Edits to a minibinder against endoribonuclease YbeY

Target, endoribonuclease YbeY from Nitrospirota (the sequence may be one domain of it): MKKSAVIIRIKDNQRKQKLATARIKSKLRVLLTSLGLPEAELSILFIGDHAMRSLNRRYRGKDKATDVLSFPMREGAFSSVQPHILGDIVISIPTALNQAKKAASPLSREIDRLLVHGLLHLVGHDHEQSRRGAETMKKKERKLLKRLRQ
Starting binder, a 66-residue minibinder: DRRRRLLSRFFRREVAEAIRIGGPENVGAYRVPVYYAAGKFAAEIGASPAQLEAVIDENEDLLRDR

Structure prediction before any mutation:
Amino acid sequence: MKKSAVIIRIKDNQRKQKLATARIKSKLRVLLTSLGLPEAELSILFIGDHAMRSLNRRYRGKDKATDVLSFPMREGAFSSVQPHILGDIVISIPTALNQAKKAASPLSREIDRLLVHGLLHLVGHDHEQSRRGAETMKKKERKLLKRLRQ
Amino acid sequence: DRRRRLLSRFFRREVAEAIRIGGPENVGAYRVPVYYAAGKFAAEIGASPAQLEAVIDENEDLLRDR
């Protein structure tokens, strides 16, 4: 039976910017549908640079803030523990704001970019180290971003 | 057994770190990073997926916002 619904959990844990979380959730449903993931649970966490630096150091061994982290839960032994959880995408809003400014682009467009990128990492595209795999990921990123365009 | 106890202790330590990073009222938002770290530690010590599941089940309430 396919009566399951996508579950999207968003936590906004920063104060730099007011976020349209209902719109973000709607966009994520579009993305998950486009990827054929109708039964997944996805978590999004928006934080500041200090928390991001702490997460990046603790869980990736890199002592610096970054724009996005993905925690895929469908890899190896993790998949048997919480099989309904696709994973978590964590975004630093201060870093995203700075990147949006440098690109002369709205914050919402930069968040879309980071969500698409993070989501593709959750579903395993970050494991493609070849030149052909990298081109495939960029192609999928462009296609998914086009789907979000108003 | 010994691996399960090690894993349980590690899990509770990771919850404490999530509280330190995000505050007790936001610990639930760090649930996935905590599970991710516990899964990596379980692999490191040779704990089975079943042992990891049991530890998560026993301690999942620690990840509720306060």
């Amino acid at each position: 039976m396919k009566k399951s619904a996508v579950i999207i959990r968003i936590k906004d844990n920063q104060r730099k910017q007011k976020l349209a979380t209902a719109r973000i959730k709607s966009k994520l449903r579009v993305l998950l549908t486009s990827l054929g993931l109708p039964e997944a649970e996805l978590s999004i966490l928006f934080i500041g640079d200090h928390a991001m630096r702490s997460l990046n150091r603790r869980y990736r061994g890199k002592d610096k803030a970054t724009d996005v982290l993905s925690f895929p839960m469908r890899e190896g032994a993790f998949s048997s523990v919480q099989p309904h959880i696709l994973g978590d995408i964590v975004i630093s809003i201060p870093t995203a704001l700075n990147q949006a400014k440098k690109a002369a682009s709205p914050l919402s467009r930069e968040i879309d970019r980071l969500l698409v990128h993070g989501l593709l990492h959750l579903v395993g595209h970050d494991h493609e180290q070849s030149r052909r795999g990298a081109e495939t990921m960029k192609k999928k990123e462009r296609k998914l971003l086009k789907r979000l365009r108003q | 057994d010994r691996r399960r106890r090690l894993l349980s202790r590690f899990f509770r330590r990771e919850v404490a770190e999530a509280i330190r990073i995000g505050g007790p009222e936001n610990v639930g938002a760090y649930r996935v990073p905590v599970y991710y770290a516990a899964g990596k530690f379980a692999a490191e010590i040779g704990a089975s997926p079943a042992q990891l599941e049991a530890v998560i089940d026993e301690n999942e309430d620690l990840l509720r916002d306060r």
All the structures here are models, and each verdict on binding comes from a computed interface score, not from an experiment, so whether any of these designs really binds is unknown.

1. Q: In the starting design, the binder's R31 on helix 2 forms a salt bridge with the target's E41, though it also sits near the target's R9, which carries the same charge. What does the edit R to V at position 31 do?
A: The mutant is predicted to bind worse, so the starting design stays the current lead. The model gives no reliable placement for V31. A likely reason is charge: valine cannot pair with E41, and easing the crowding with R9 does not seem to make up for that.

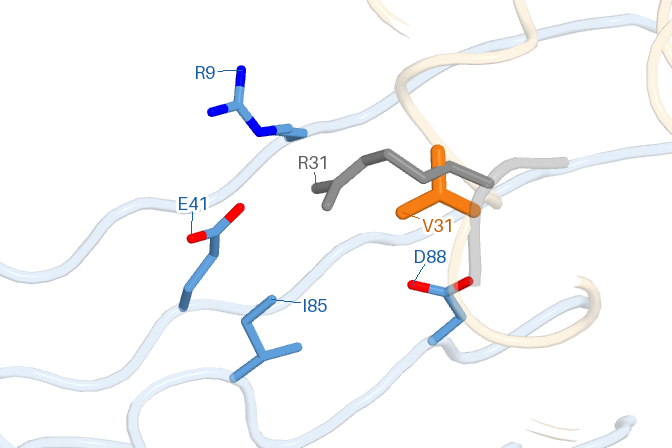
Close-up of R31V, with the old side chain in gray, the new one in orange and the target's residues, including R9 and E41, in blue. Here and below, any dashes link polar atoms that lie close in one sampled model; the text counts only contacts that most of the models share.

2. Q: The binder's A18, on helix 1, has no steady contact with the target. What happens with the edit A to M at position 18?
A: The predicted effect is strongly positive, and this mutant becomes the current lead. M18 now rests against the target's L55 and Y59, while the binder's N26 loses a hydrogen bond to K11. Methionine's longer, greasy side chain probably reaches a nonpolar surface that alanine is too short to touch.

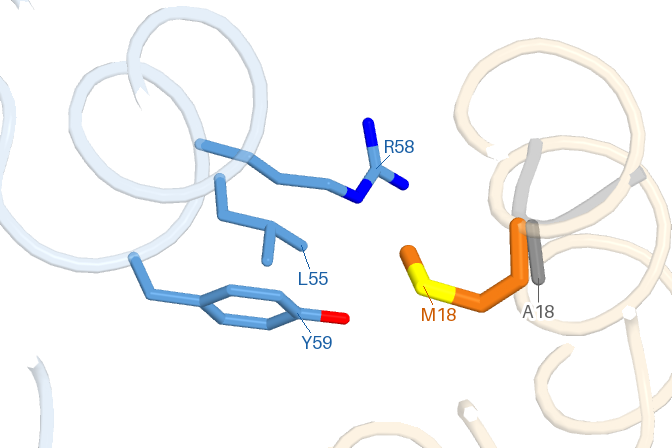
Close-up of A18M, with the target's L55, R58 and Y59.

3. Q: The binder's L52, on helix 3, lies against the target's F78 and V81. How does the edit L to H at position 52 fare?
A: It underperforms the current lead in silico, and the lead is kept. H52 still meets F78 but no longer V81. Histidine is more polar than leucine, which may suit this greasy patch less well.

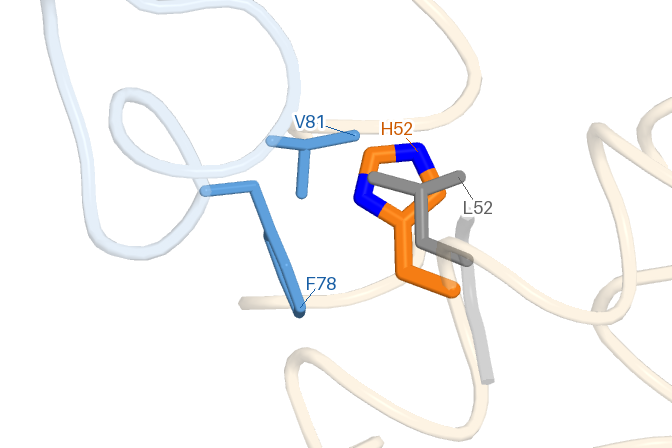
Close-up of L52H, with the target's F78 and V81.

4. Q: The binder's E44, near the end of helix 2, has no steady contact with the target. Does the edit E to K at position 44, which reverses the charge, matter?
A: Hardly: the mutant is expected to bind about as well as the current lead, which stays in place. K44 finds no steady partner either. With no target residue close by, the change of charge has little to act on.

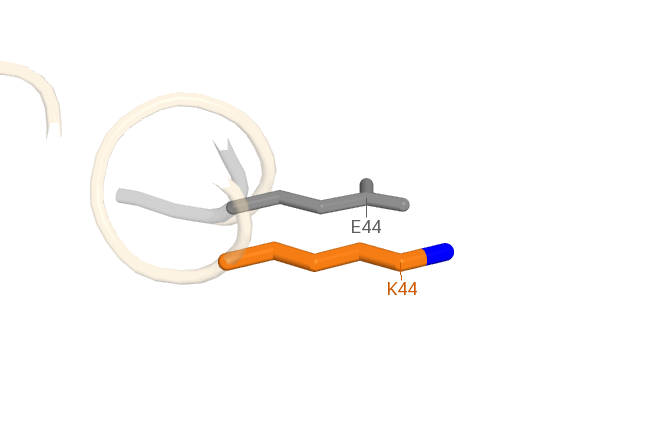
Close-up of E44K, where no target residue is close enough to be drawn.

5. Q: The binder's E25 sits in the loop between helices 1 and 2, also without a steady target contact. What does the edit E to M at position 25 do?
A: The mutant is predicted to bind much more weakly, and the current lead is unchanged. M25 has no dependable position in the model. The contacts do not explain so large a drop, since E25 had none to lose.

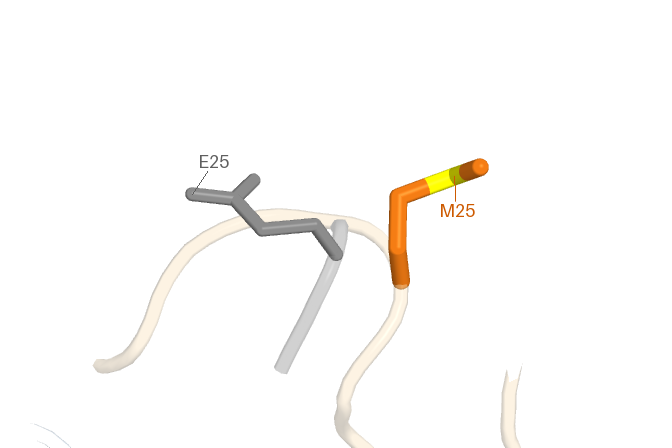
Close-up of E25M, the variant laid onto the earlier design's pose, with no target residue close enough to be drawn.

6. Q: The binder's P33, on helix 2, lies against the target's Y59 and F71. What follows from the edit P to G at position 33?
A: The predicted effect is strongly negative, so P33 stays. The model cannot place G33 with any confidence. Glycine has no side chain to cover the two aromatic residues, which may account for the loss.

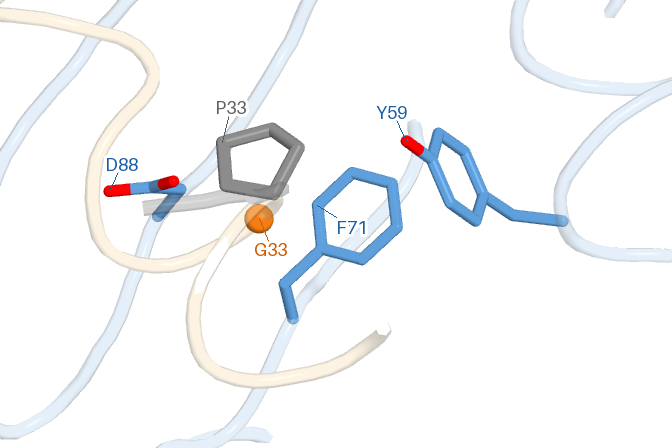
Close-up of P33G, with the target's Y59, F71 and D88.

7. Q: The binder's E14, on helix 1, makes a salt bridge with the target's R58 and a hydrogen bond to Y59. What does the edit E to G at position 14 cost?
A: A great deal: the mutant is expected to be a far weaker binder, and the current lead is retained. The placement of G14 is uncertain. Glycine can offer neither the negative charge nor the side-chain hydrogen bond, and that is the probable reason.

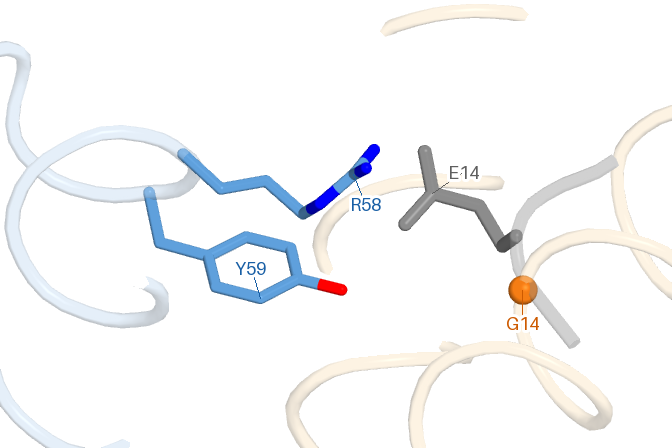
Close-up of E14G, with the target's R58 and Y59.

8. Q: The binder's Y36, on helix 2, covers the target's F71, P72 and M73. Can the edit Y to Q at position 36 stand in for it?
A: Not in the model, where it binds far worse than the current lead, which therefore stands. Q36 makes a side-chain hydrogen bond to the backbone of P72 but gives up the broad contact. Elsewhere Y30 loses L55 and A37 loses Y59, while G22, N26 and R31 gain contacts. A polar side chain seems a poor substitute for an aromatic ring on this nonpolar surface.

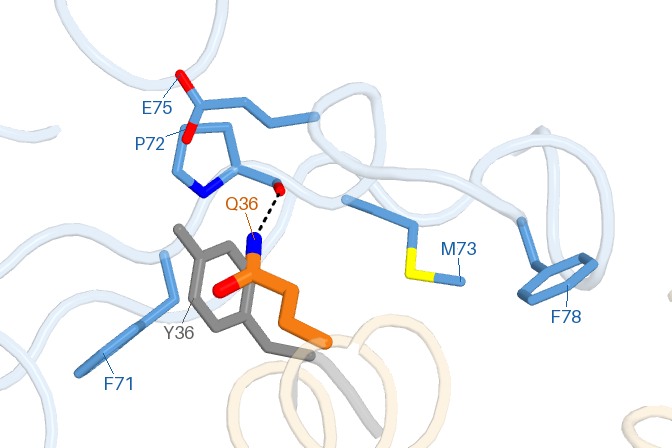
Close-up of Y36Q, with the target's F71, P72 and M73 among the residues drawn.

9. Q: The binder's I56, on helix 3, has no steady contact with the target. What does the edit I to R at position 56 do?
A: It is predicted to weaken binding sharply, and the current lead carries on. R56 has no trustworthy position. As with E25, no lost contact explains the result, so the cause stays open.

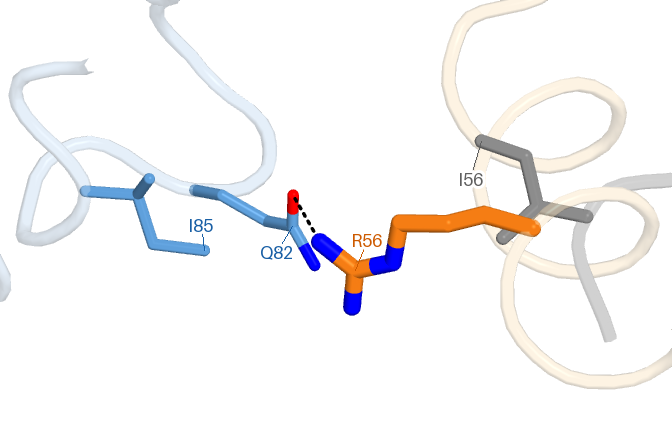
Close-up of I56R, with the target's Q82 and I85.

10. Q: Back at position 33, the binder's P33 still lies against the target's Y59 and F71. How does the edit P to I compare?
A: This mutant outperforms the current lead in silico and replaces it. I33 keeps Y59 and F71 and adds L55. Nearby, G39 gains a backbone-to-backbone hydrogen bond with A77, and A43 meets G76. Isoleucine is bulky and nonpolar, so it probably fills this greasy site more fully.

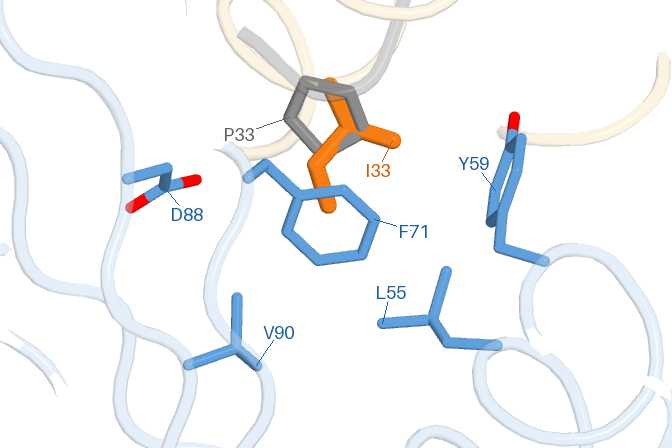
Close-up of P33I, with the target's L55, Y59 and F71 among the residues drawn.

11. Q: The binder's A29, near the start of helix 2, touches the target's K11. What does the edit A to P at position 29 do?
A: The mutant is predicted to bind much more weakly, so A29 remains in the current lead. P29 still touches K11, and the one listed loss is Y30's contact with L55. That alone hardly explains the size of the drop.

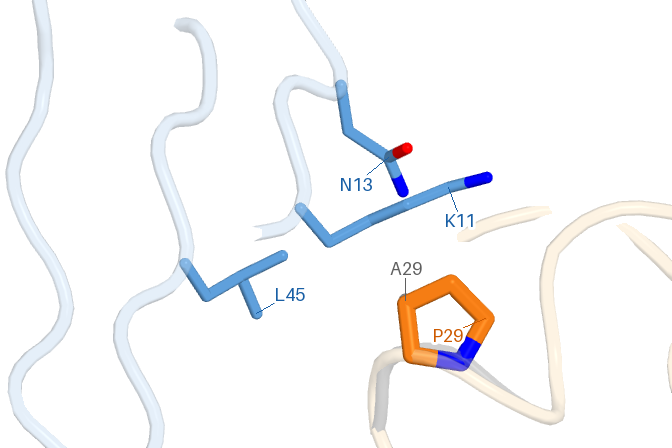
Close-up of A29P, with the target's K11, N13 and L45.

12. Q: The binder's A43, towards the end of helix 2, touches the target's G76. Is there room for the edit A to Y at position 43?
A: Apparently not: the predicted effect is strongly negative, and the current lead stays. Y43 has no steady target contact, and the whole binder shifts. E17 loses its salt bridge with R58, while Y30 and I33 both lose L55. R31 regains its salt bridge with E41, E25 gains a backbone hydrogen bond to K11, and V32 reaches F71. Tyrosine may simply be too large here.

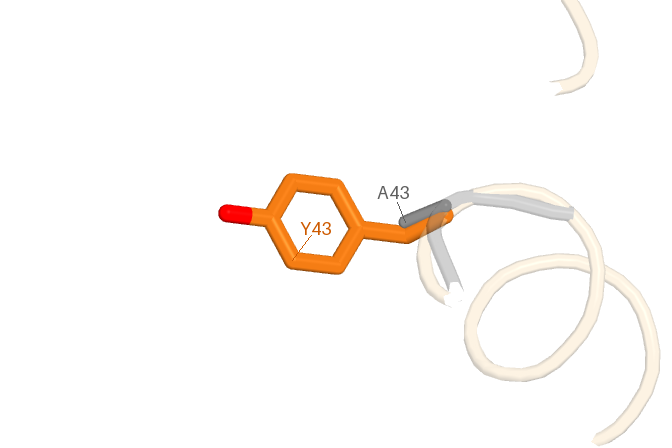
Close-up of A43Y, the old binder laid onto the new pose, with no target residue close enough to be drawn.

13. Q: The binder's E17, on helix 1, lies along the target's R58 and forms a salt bridge with it. What does the edit E to A at position 17 do?
A: It is expected to give a far weaker binder, and E17 is kept. A17 has only a marginal contact with R58, and the binder shifts. The backbones of I21, G22 and E25 gain hydrogen bonds to the target, but A29 loses K11, Y30 loses L55 and Y36 loses P72. Losing the negative charge opposite R58 is the likeliest cause.

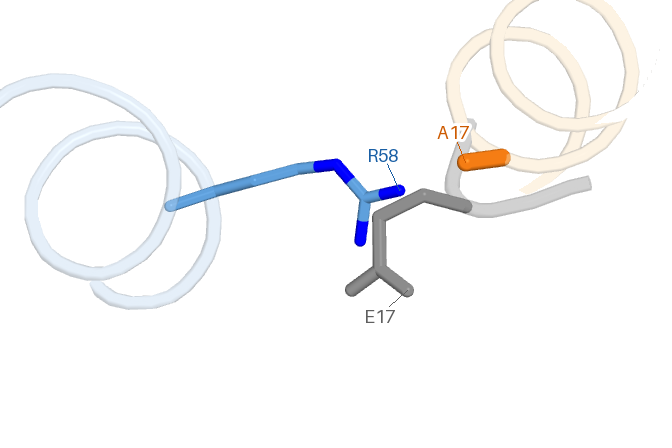
Close-up of E17A, with the target's R58.

14. Q: The binder's P49, at the start of helix 3, touches the target's S80. Does the edit P to W at position 49, with its large aromatic side chain, help?
A: No, the mutant is predicted to bind much worse, and the current lead holds. W49 does reach A77, F78 and V81, and R31 regains its salt bridge with E41. But Y30 loses L55, Y36 loses P72, and G39 loses its hydrogen bond with A77. Tryptophan's bulk may cost more around it than it gains.

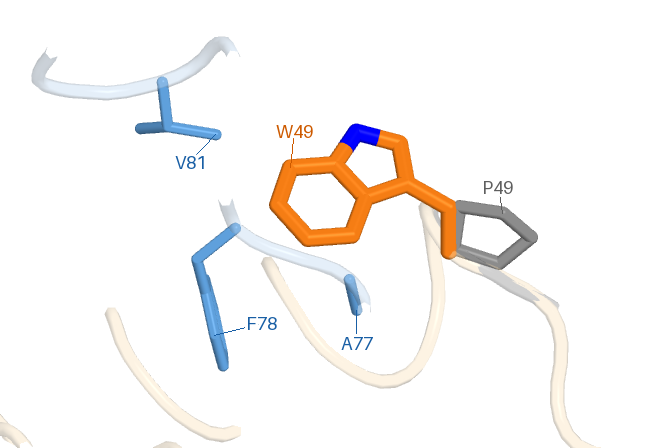
Close-up of P49W, the old binder laid onto the new pose, with the target's A77, F78 and V81.

15. Q: The binder's N26, in the loop before helix 2, has only a faint contact with the target's N13. What does the edit N to L at position 26 change?
A: Very little: predicted binding is about level, and the current lead stays. L26 sits more firmly against N13, and K40 gains a contact with E75. Greasy leucine against polar asparagine is a modest match, which may be why the extra contact adds nothing.

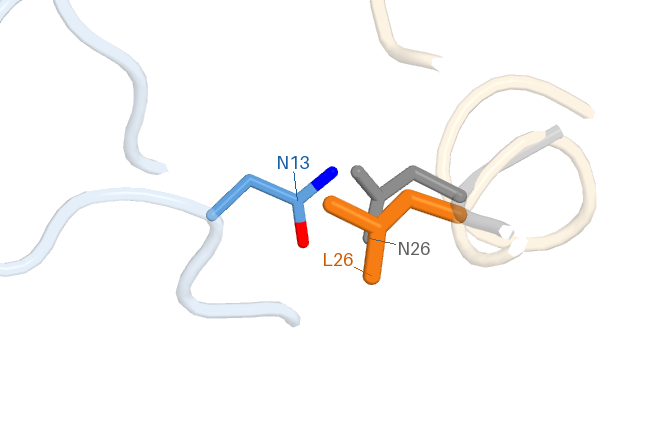
Close-up of N26L, with the target's N13.

16. Q: The binder's G39, on helix 2, has no side chain, and its backbone shares a hydrogen bond with the backbone of the target's A77. What does the edit G to M at position 39 do?
A: The mutant is predicted to bind more tightly and becomes the current lead. The hydrogen bond goes, but M39 now lies against M73, E75 and F78. R31 regains its salt bridge with E41, V32 trades M73 for I85, Y35 trades F78 for Q82, and A43 leaves G76. The likely gain is nonpolar contact where glycine offered none.

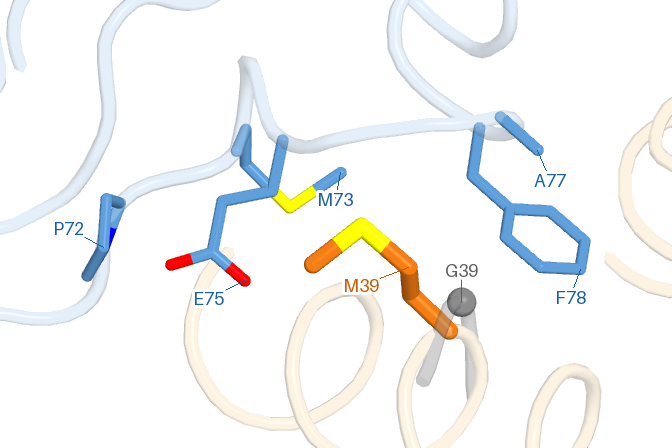
Close-up of G39M, with the target's M73, E75, A77 and F78 among the residues drawn.

17. Q: The binder's I33 now touches the target's L55, Y59 and F71. How does the edit I to N at position 33 fare?
A: It is predicted to bind far worse, so I33 stays. N33 keeps only F71, although E14 now lies against Y59 and V32 returns to M73. Asparagine is polar and probably suits these nonpolar neighbors poorly.

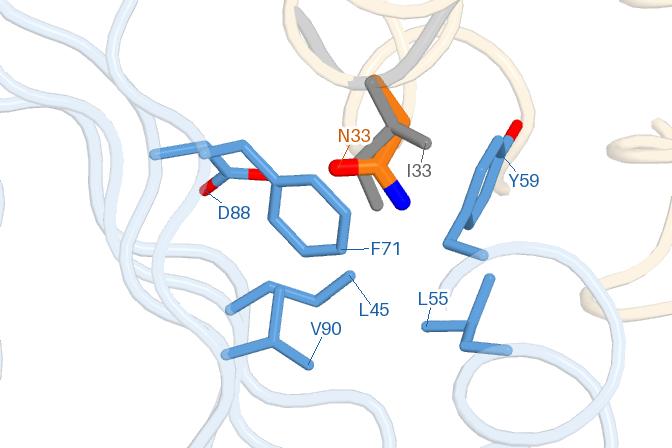
Close-up of I33N, with the target's L55, Y59 and F71 among the residues drawn.

The last lead is the best design overall. It carries M18, I33 and M39, and is predicted to bind far better than the starting design.
Final binder: DRRRRLLSRFFRREVAEMIRIGGPENVGAYRVIVYYAAMKFAAEIGASPAQLEAVIDENEDLLRDR

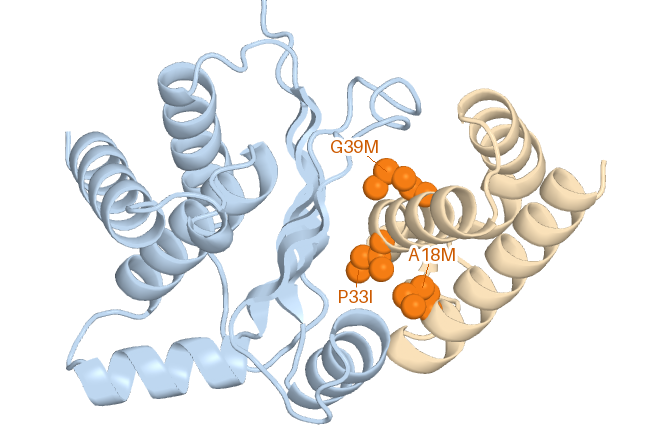
The whole final complex, with the target in pale blue, the binder in pale orange, and the side chains that differ from the start as orange spheres.

Q: What does this target want from a binder?
A: The predictions favor nonpolar side chains along the strip formed by the target's L55, Y59, F71 and M73. Position 33 is the best-tested case: isoleucine does better than proline, while glycine and asparagine do much worse. Position 18 gains from methionine over alanine, position 39 from methionine over glycine, and position 36 needs its tyrosine rather than glutamine.

The target's R58 calls for negative charge, supplied by E14 and E17; removing either is predicted to be costly. On the other side, R31 answers the target's E41, and valine there does worse.

Around F78 and V81, the predictions favor L52 over histidine and warn against bulk nearby: tyrosine at position 43 and tryptophan at position 49 both do much worse. More contact at the edited residue is therefore no guarantee of a better design.

Proline at position 29, methionine at 25 and arginine at 56 are also best avoided, though the contacts do not say why. Positions 26 and 44 tolerate the one edit tried at each. I21, Y30, V32 and Y35 also touch the target in the final model, but they were never edited, so their importance remains untested.